The target is the DUF3303 domain-containing protein from Hydrogenophaga.

Target sequence: MKFLAPWYEKKDAALVAELKREVPKGHTLHGIPVTALGYRDDKDDVLFALQDGTGRLAAVHLTFQVETDVRWPTFSMFASEAEWIEKMQADHAEFEA

Starting minibinder sequence: NEYYVRRIKRGIRSILRRLEANPGDADRLLVEINDLIRRLERERRHFSEEEFARSAATVGYVKRKILRAREELLAAQ

Computed backbone of the complex, before any changes:
């Protein structure tokens, strides 16, 4: 997948470990295996691909804290890579404006 | 050098978060982003060309957001 600013490729396993550390039991993402694909340079947002056979992706606003409230970390879910690309293109258009 | 890049990115994220939380701080945040831009220029030798270009583009973007927030506050008078 090709990224557009402010999104950049980052396949760092440390980001996967951080998500797992933060996500409390009962959270939508709890227990779902993921891989990290990219991050956003101006915020603490990371794009993950869900490895559950659904083809979904999640852009997660990492807090860098162990969360006990299932509302955190906040995230946006994308049903497909195509949905993600639309979001990334919108972010890029705003970044360039 | 990762140390200098991380410090600039931390500054960018702090300023953007504060602008989004309280656009009324735009004048103060404008001073801060201009200080960060000057720091980036002074520390240029510690950045690769790619790292510097990314950082410069991002501080420019945040400054434009600050200026737009200030404009919107003035228009609401």
């Amino acid at each position: 997948m090709k990224f557009l600013a402010p999104w950049y490729e980052k396949k760092d396993a440390a980001l996967v470990a951080e998500l797992k550390r933060e996500v409390p039991k009962g959270h939508t993402l709890h227990g779902i295996p993921v891989t990290a694909l990219g991050y956003r340079d101006d915020k603490d947002d990371v794009l993950f691909a869900l490895q559950d056979g659904t083809g979904r992706l999640a852009a997660v606003h990492l807090t860098f804290q162990v969360e006990t409230d299932v509302r955190w970390p906040t995230f946006s879910m994308f049903a497909s890579e195509a949905e993600w690309i639309e979001k990334m293109q919108a972010d890029h258009a705003e970044f360039e404006a | 050098n990762e140390y200098y890049v991380r410090r600039i990115k931390r500054g960018i994220r702090s300023i953007l978060r504060r602008l989004e939380a309280n656009p009324g701080d735009a004048d103060r945040l404008l001073v801060e982003i201009n200080d960060l831009i000057r720091r980036l220029e002074r520390e240029r030798r510690h950045f690769s060309e790619e790292e510097f270009a990314r950082s410069a583009a991002t501080v420019g973007y945040v400054k434009r957001k600050i200026l737009r927030a200030r404009e919107e506050l003035l228009a609401a008078q």

However plausible they seem, the structures and binding effects described here are computed predictions, not measurements.

Problem: The starting binder is the first template, the design to beat. What do K9H in helix 1 and Y61M in helix 3 do to it?

Solution: Predicted affinity is lower, and the template stays. K9 hydrogen-bonds to target Y39 and pairs with target D41, while Y61 rests against target E94 and F95. The variant cannot be placed reliably, and either substitution could be responsible.

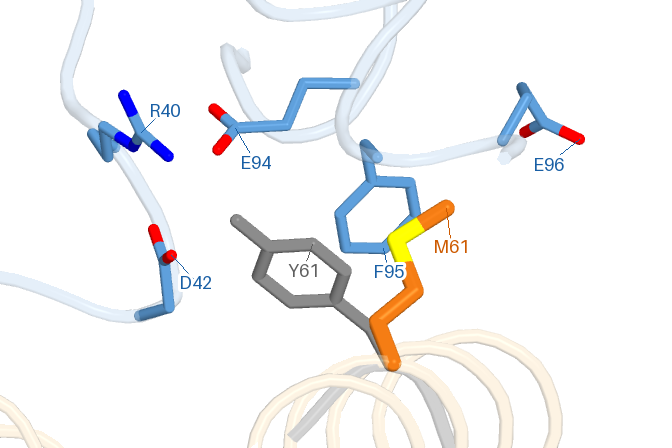
Y61M overlaid on the template's pose near target E94 and F95, with the old side chain gray, the new one orange and target residues blue. These views use one predicted model apiece and draw its polar contacts as dashes; a bond that most other predictions lack is treated as absent in the text.

Problem: How does the binder fare with K9L in helix 1 and R38A in helix 2?

Solution: It ranks higher and becomes the template. L9 trades lysine's polar bonds for packing against target D41, and position 38 makes no lasting contact either way. Binder R13 gains hydrogen bonds to target Y39 and the D41 backbone, and binder R54 gains a salt bridge to D41. Removing lysine may free this patch for the arginines, though neither substitution is tested alone.

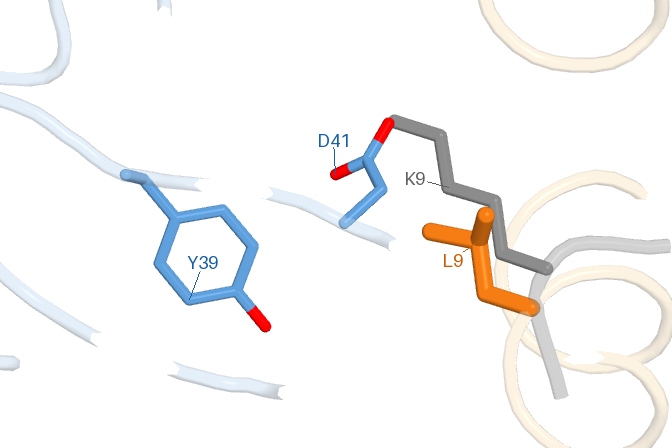
K9L beside target Y39 and D41.

Problem: What follows from reversing a charge in binder helix 1 with R6D?

Solution: Computed binding goes up sharply, and D6 is kept. Neither residue holds a contact with the target. Binder R13 shifts, however, giving up its bond to target Y39 and its packing against D44 to bond with the R40 backbone and lie against D41 and K43. Less positive charge nearby may help R13 settle into this target loop.

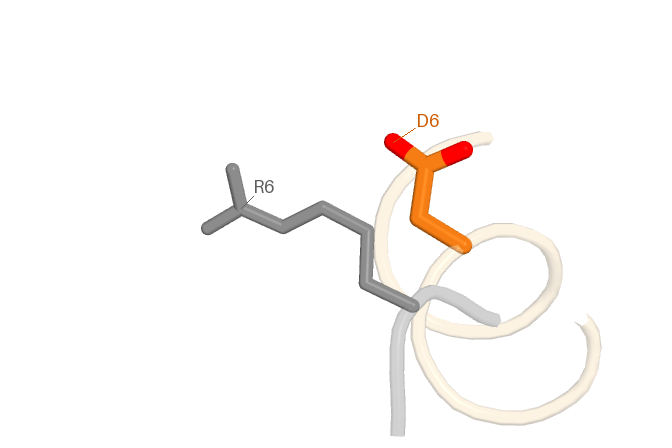
R6D, with no target residue close enough to draw.

Problem: What is the effect of E2D in binder helix 1 with A57E in helix 3?

Solution: The predicted effect is strongly negative, and both are dropped. In the template, E2 forms a salt bridge with target K10, and A57 sits against target F95. No dependable complex emerges, but aspartate may fall short of the lysine, or glutamate may crowd the nonpolar ring.

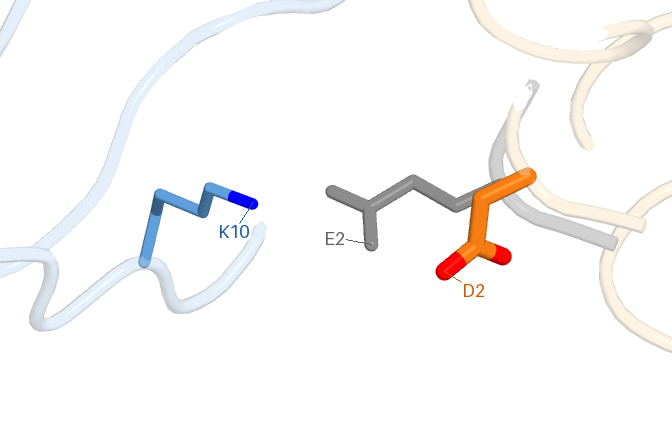
E2D on the template's pose, near target K10.

Problem: Where does a design with R13E in helix 1 and R64P in helix 3 rank?

Solution: It ranks far lower and is discarded, its position on the target unresolved. Binder R13 bonds to the backbone of target R40 and D41 and pairs with D44, an acidic stretch likely to repel glutamate. Binder R64 bonds to the backbone of target F95 and A97. Proline cannot do that and may also distort the helix.

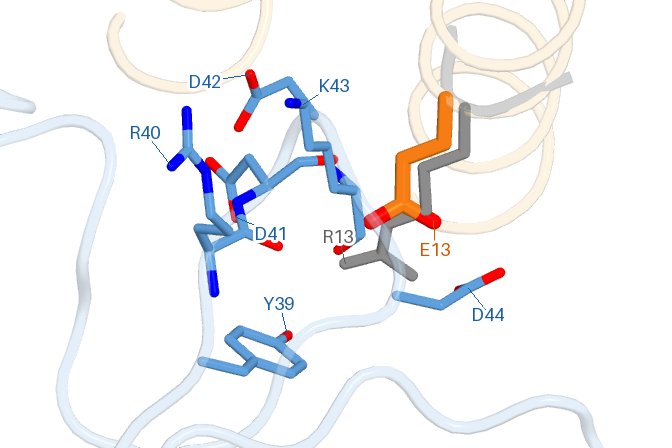
R13E on the template's pose, facing target Y39 through D44.

Problem: Suppose the binder takes D6R in helix 1 and V59L in helix 3. What happens?

Solution: The pair is predicted to diminish binding greatly, so the template stands. Neither original residue steadily touches the target, and the variant's placement is uncertain, so contacts offer no explanation. Restoring R6 plausibly undoes the earlier gain, although L59 may contribute.

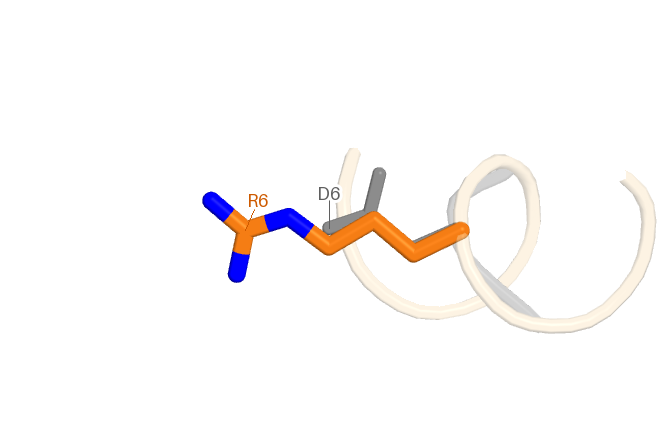
D6R on the template's pose, with no target residue in drawing range.

Problem: How does E72A in binder helix 3 compare?

Solution: Predicted affinity is essentially unchanged, and E72 stays. Neither glutamate nor alanine engages the target here, which fits the result.

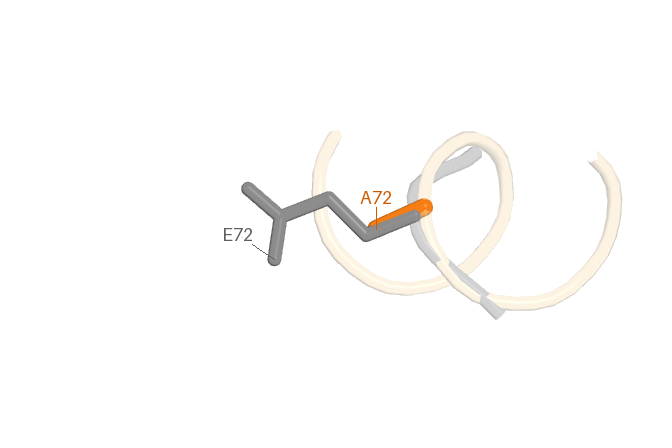
E72A, with no target residue near enough to show.

Problem: What comes of E20M in binder helix 1 together with K65V in helix 3?

Solution: Computed binding goes down steeply, and neither is kept. The template has salt bridges from E20 to target K43 and from K65 to target E94. The new arrangement is unclear, but nonpolar side chains can preserve neither bridge, and valine also suits helices poorly.

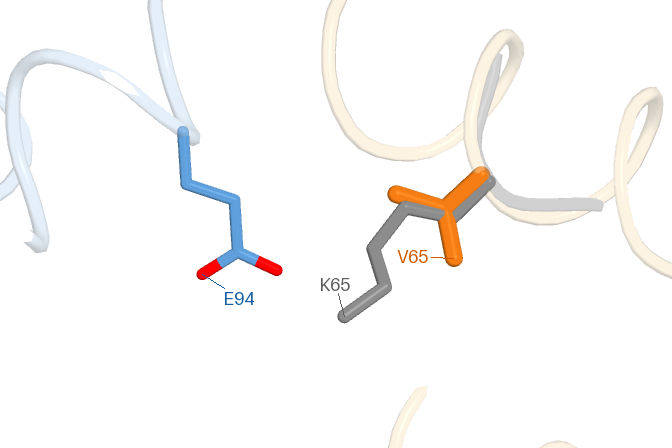
K65V on the template's pose, opposite target E94.

Problem: How do L16N in helix 1 and S55I in helix 3 affect the binder?

Solution: They are predicted to boost binding, and both enter the template. L16 lies against target D42 and K43, whereas N16 hydrogen-bonds to the D42 backbone. Position 55 has no stable contact before or after. Binder T58 gains packing with target F95, and binder Y61 with D42, while binder I12 leaves D42 and binder K65 loses its bridge to target E94. An amide may suit this polar loop better, but its share cannot be separated from that of I55.

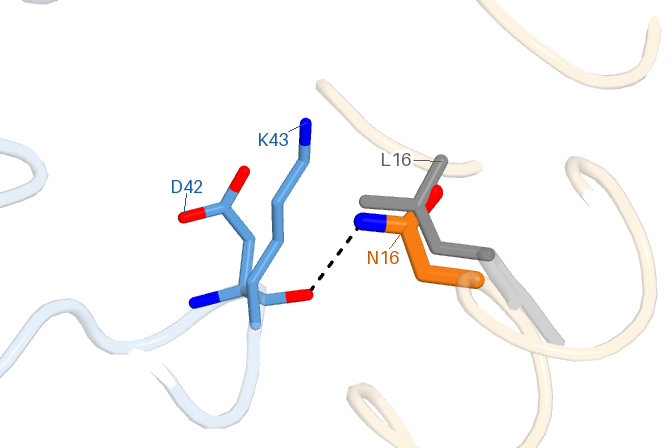
L16N beside target D42 and K43.

Problem: What do R13Y and R17P, both in binder helix 1, bring?

Solution: Predicted affinity is much lower, and the arginines stay. Y13 still lies along target D42, K43 and D44, but lacks arginine's hydrogen bonds to the backbone of target R40, D41 and K43. P17 loses the salt bridge from R17 to target D44 and may bend the helix. The packing recently gained by binder T58 and Y61 also disappears.

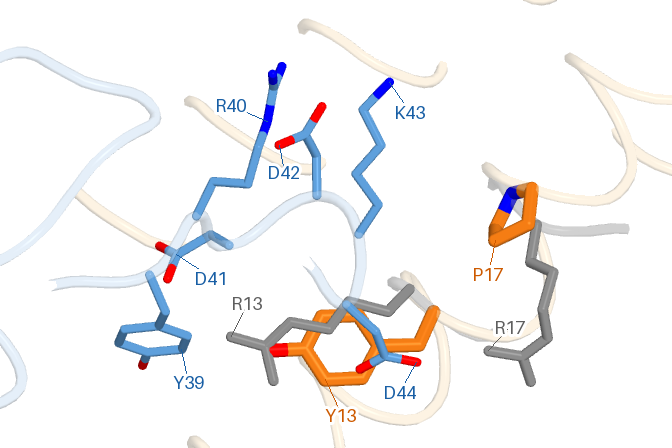
R13Y and R17P alongside target Y39 through D44.

Problem: How does a design carrying R13A in helix 1 and Y61L in helix 3 perform?

Solution: It ranks far lower and is set aside, with no trustworthy bound structure. Alanine cannot supply arginine's bonds to the target loop. Binder Y61 nestles against target D42, E94 and F95 and hydrogen-bonds to E94, and leucine has neither its ring nor its hydroxyl. Both losses may matter.

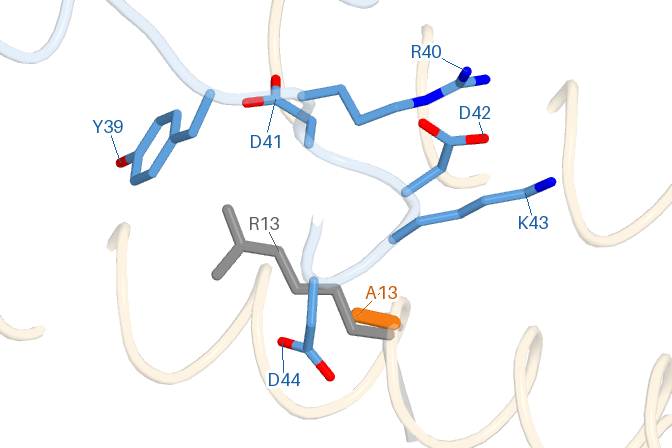
R13A on the template's pose, by target Y39 through D44.

Problem: What is predicted for N16R in binder helix 1 with R54F in helix 3?

Solution: The predicted effect is heavily negative, leaving the template unchanged. N16 bonds to the target D42 backbone, while binder R54 leans on target Y8 and D41 and forms a salt bridge with the latter. The variant's contacts are uncertain, but phenylalanine cannot pair with an acid, and arginine may be too long at position 16.

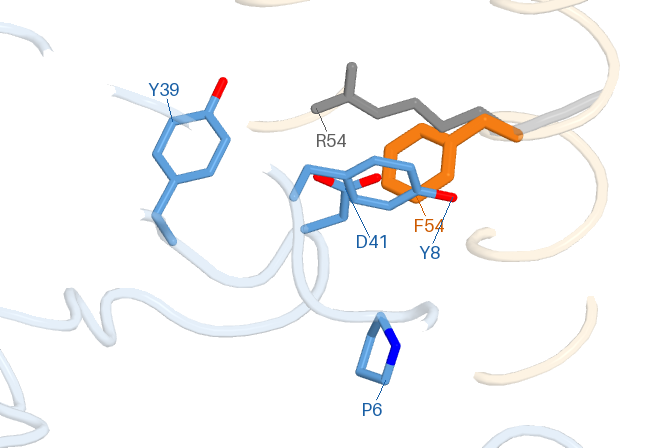
R54F on the template's pose, near target Y8, Y39 and D41.

Problem: What does L9Y in binder helix 1 do by itself?

Solution: Computed binding goes down, so L9 remains. Tyrosine keeps the packing against target D41 and adds a hydrogen bond to it. Yet binder R13 loses its bond to the target R40 backbone, binder R54 its packing with D41, and binder E2 its bridge to target K10. The larger ring seems to cost more elsewhere than it gains locally.

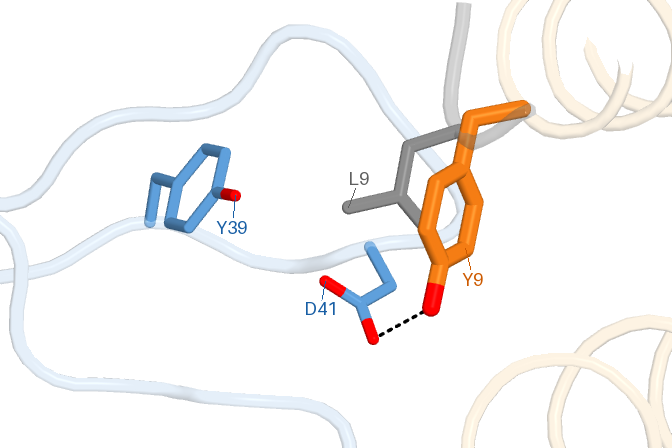
L9Y next to target Y39 and D41.

Problem: Where do L9I in helix 1 and Y61R in helix 3 leave the binder?

Solution: It ranks much lower, and neither substitution carries forward. No clear binding mode is found. Isoleucine branches nearer the backbone and may fit target D41 less well than leucine, while arginine may poorly replace an aromatic ring against target F95, despite the acids nearby.

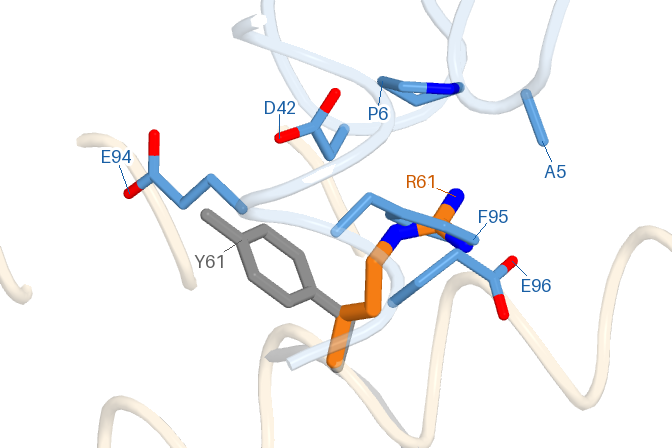
Y61R on the template's pose, among target D42, E94 and F95.

Problem: What happens when E20D in helix 1 and Y61V in helix 3 shorten two binder side chains?

Solution: Predicted affinity is far lower, and the template holds. The complex is too uncertain to show new contacts. Aspartate may not reach target K43 as E20 does, and valine probably cannot span target D42, E94 and F95 as Y61 does.

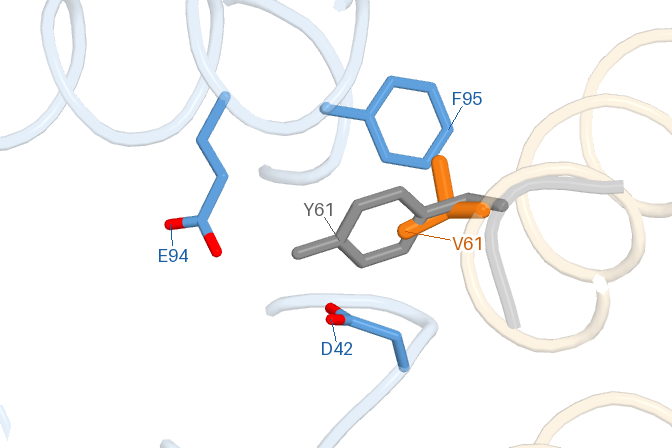
Y61V on the template's pose, facing target D42, E94 and F95.

Problem: How does the binder respond to R17K in helix 1 plus R54Y in helix 3?

Solution: These substitutions are predicted to diminish binding severely and are not retained. The template's R17 pairs with target D44 and its R54 with target D41. Lysine keeps the charge and tyrosine does not, which suggests position 54, but the paired changes and an unreliable structure leave the cause open.

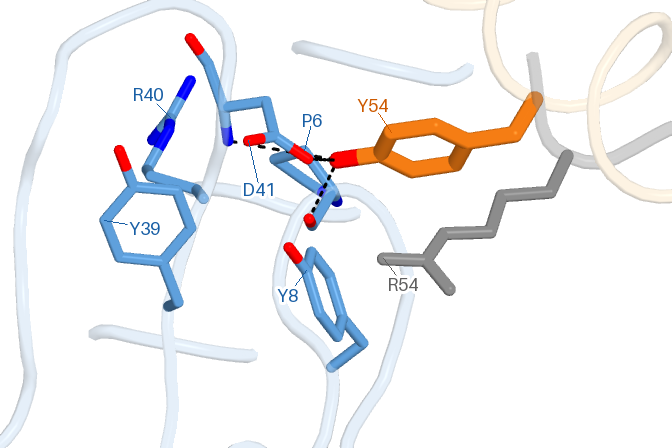
R54Y near target Y8, Y39 and D41.

Problem: What is the effect of R13F alone in binder helix 1?

Solution: Computed binding goes down drastically, so R13 stays. The variant finds no convincing placement. Phenylalanine has no positive charge and cannot reproduce arginine's bonds to the backbone of target R40, D41 and K43. Glutamate, tyrosine and alanine likewise lack the guanidinium group, which is probably what this loop favors.

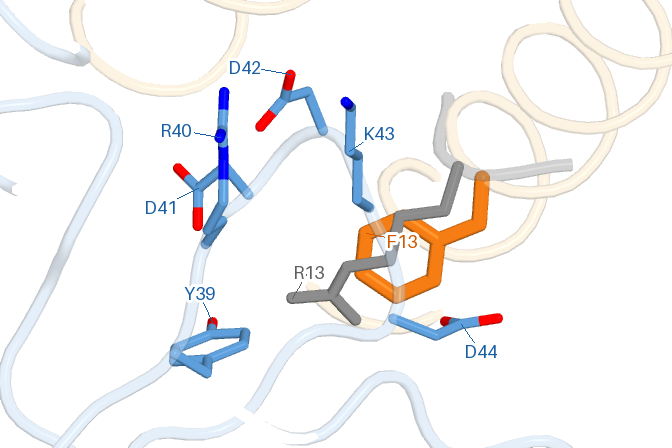
R13F on the template's pose, beside target Y39 through D44.

The best design overall carries R6D, K9L, L16N, R38A and S55I, and it ranks far higher than the start, with a confidently predicted interface.

Final sequence: NEYYVDRILRGIRSINRRLEANPGDADRLLVEINDLIARLERERRHFSEEEFARIAATVGYVKRKILRAREELLAAQ

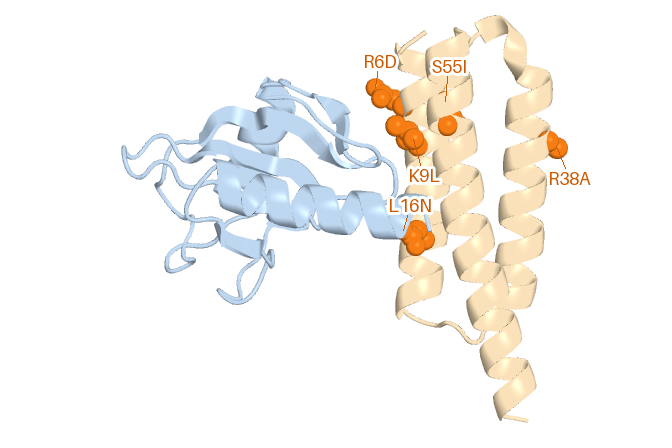
The final complex, with the target pale blue, the binder pale orange and side chains that differ from the start as orange spheres.

The predictions favor a binder that grips the target's D41 to D44 loop with polar side chains from helix 1. Arginine at binder position 13, bonding to the target backbone, has the clearest support. Around it, binder N16 bonds to the target D42 backbone, and binder R17, E20 and E2 pair with target D44, K43 and K10, respectively. Leucine is preferred to tyrosine at position 9, and aspartate to arginine at position 6, even without direct contact.

On binder helix 3, the predictions favor arginine at 54 for target D41, a small residue at 57 beside target F95, tyrosine at 61 against target E94 and F95, and arginine at 64 for the F95 backbone, though this evidence comes from paired substitutions. They argue against replacing R13, giving up Y61 or the charge at 54, putting proline in the contacting helices, and adding a local hydrogen bond at the expense of neighboring contacts.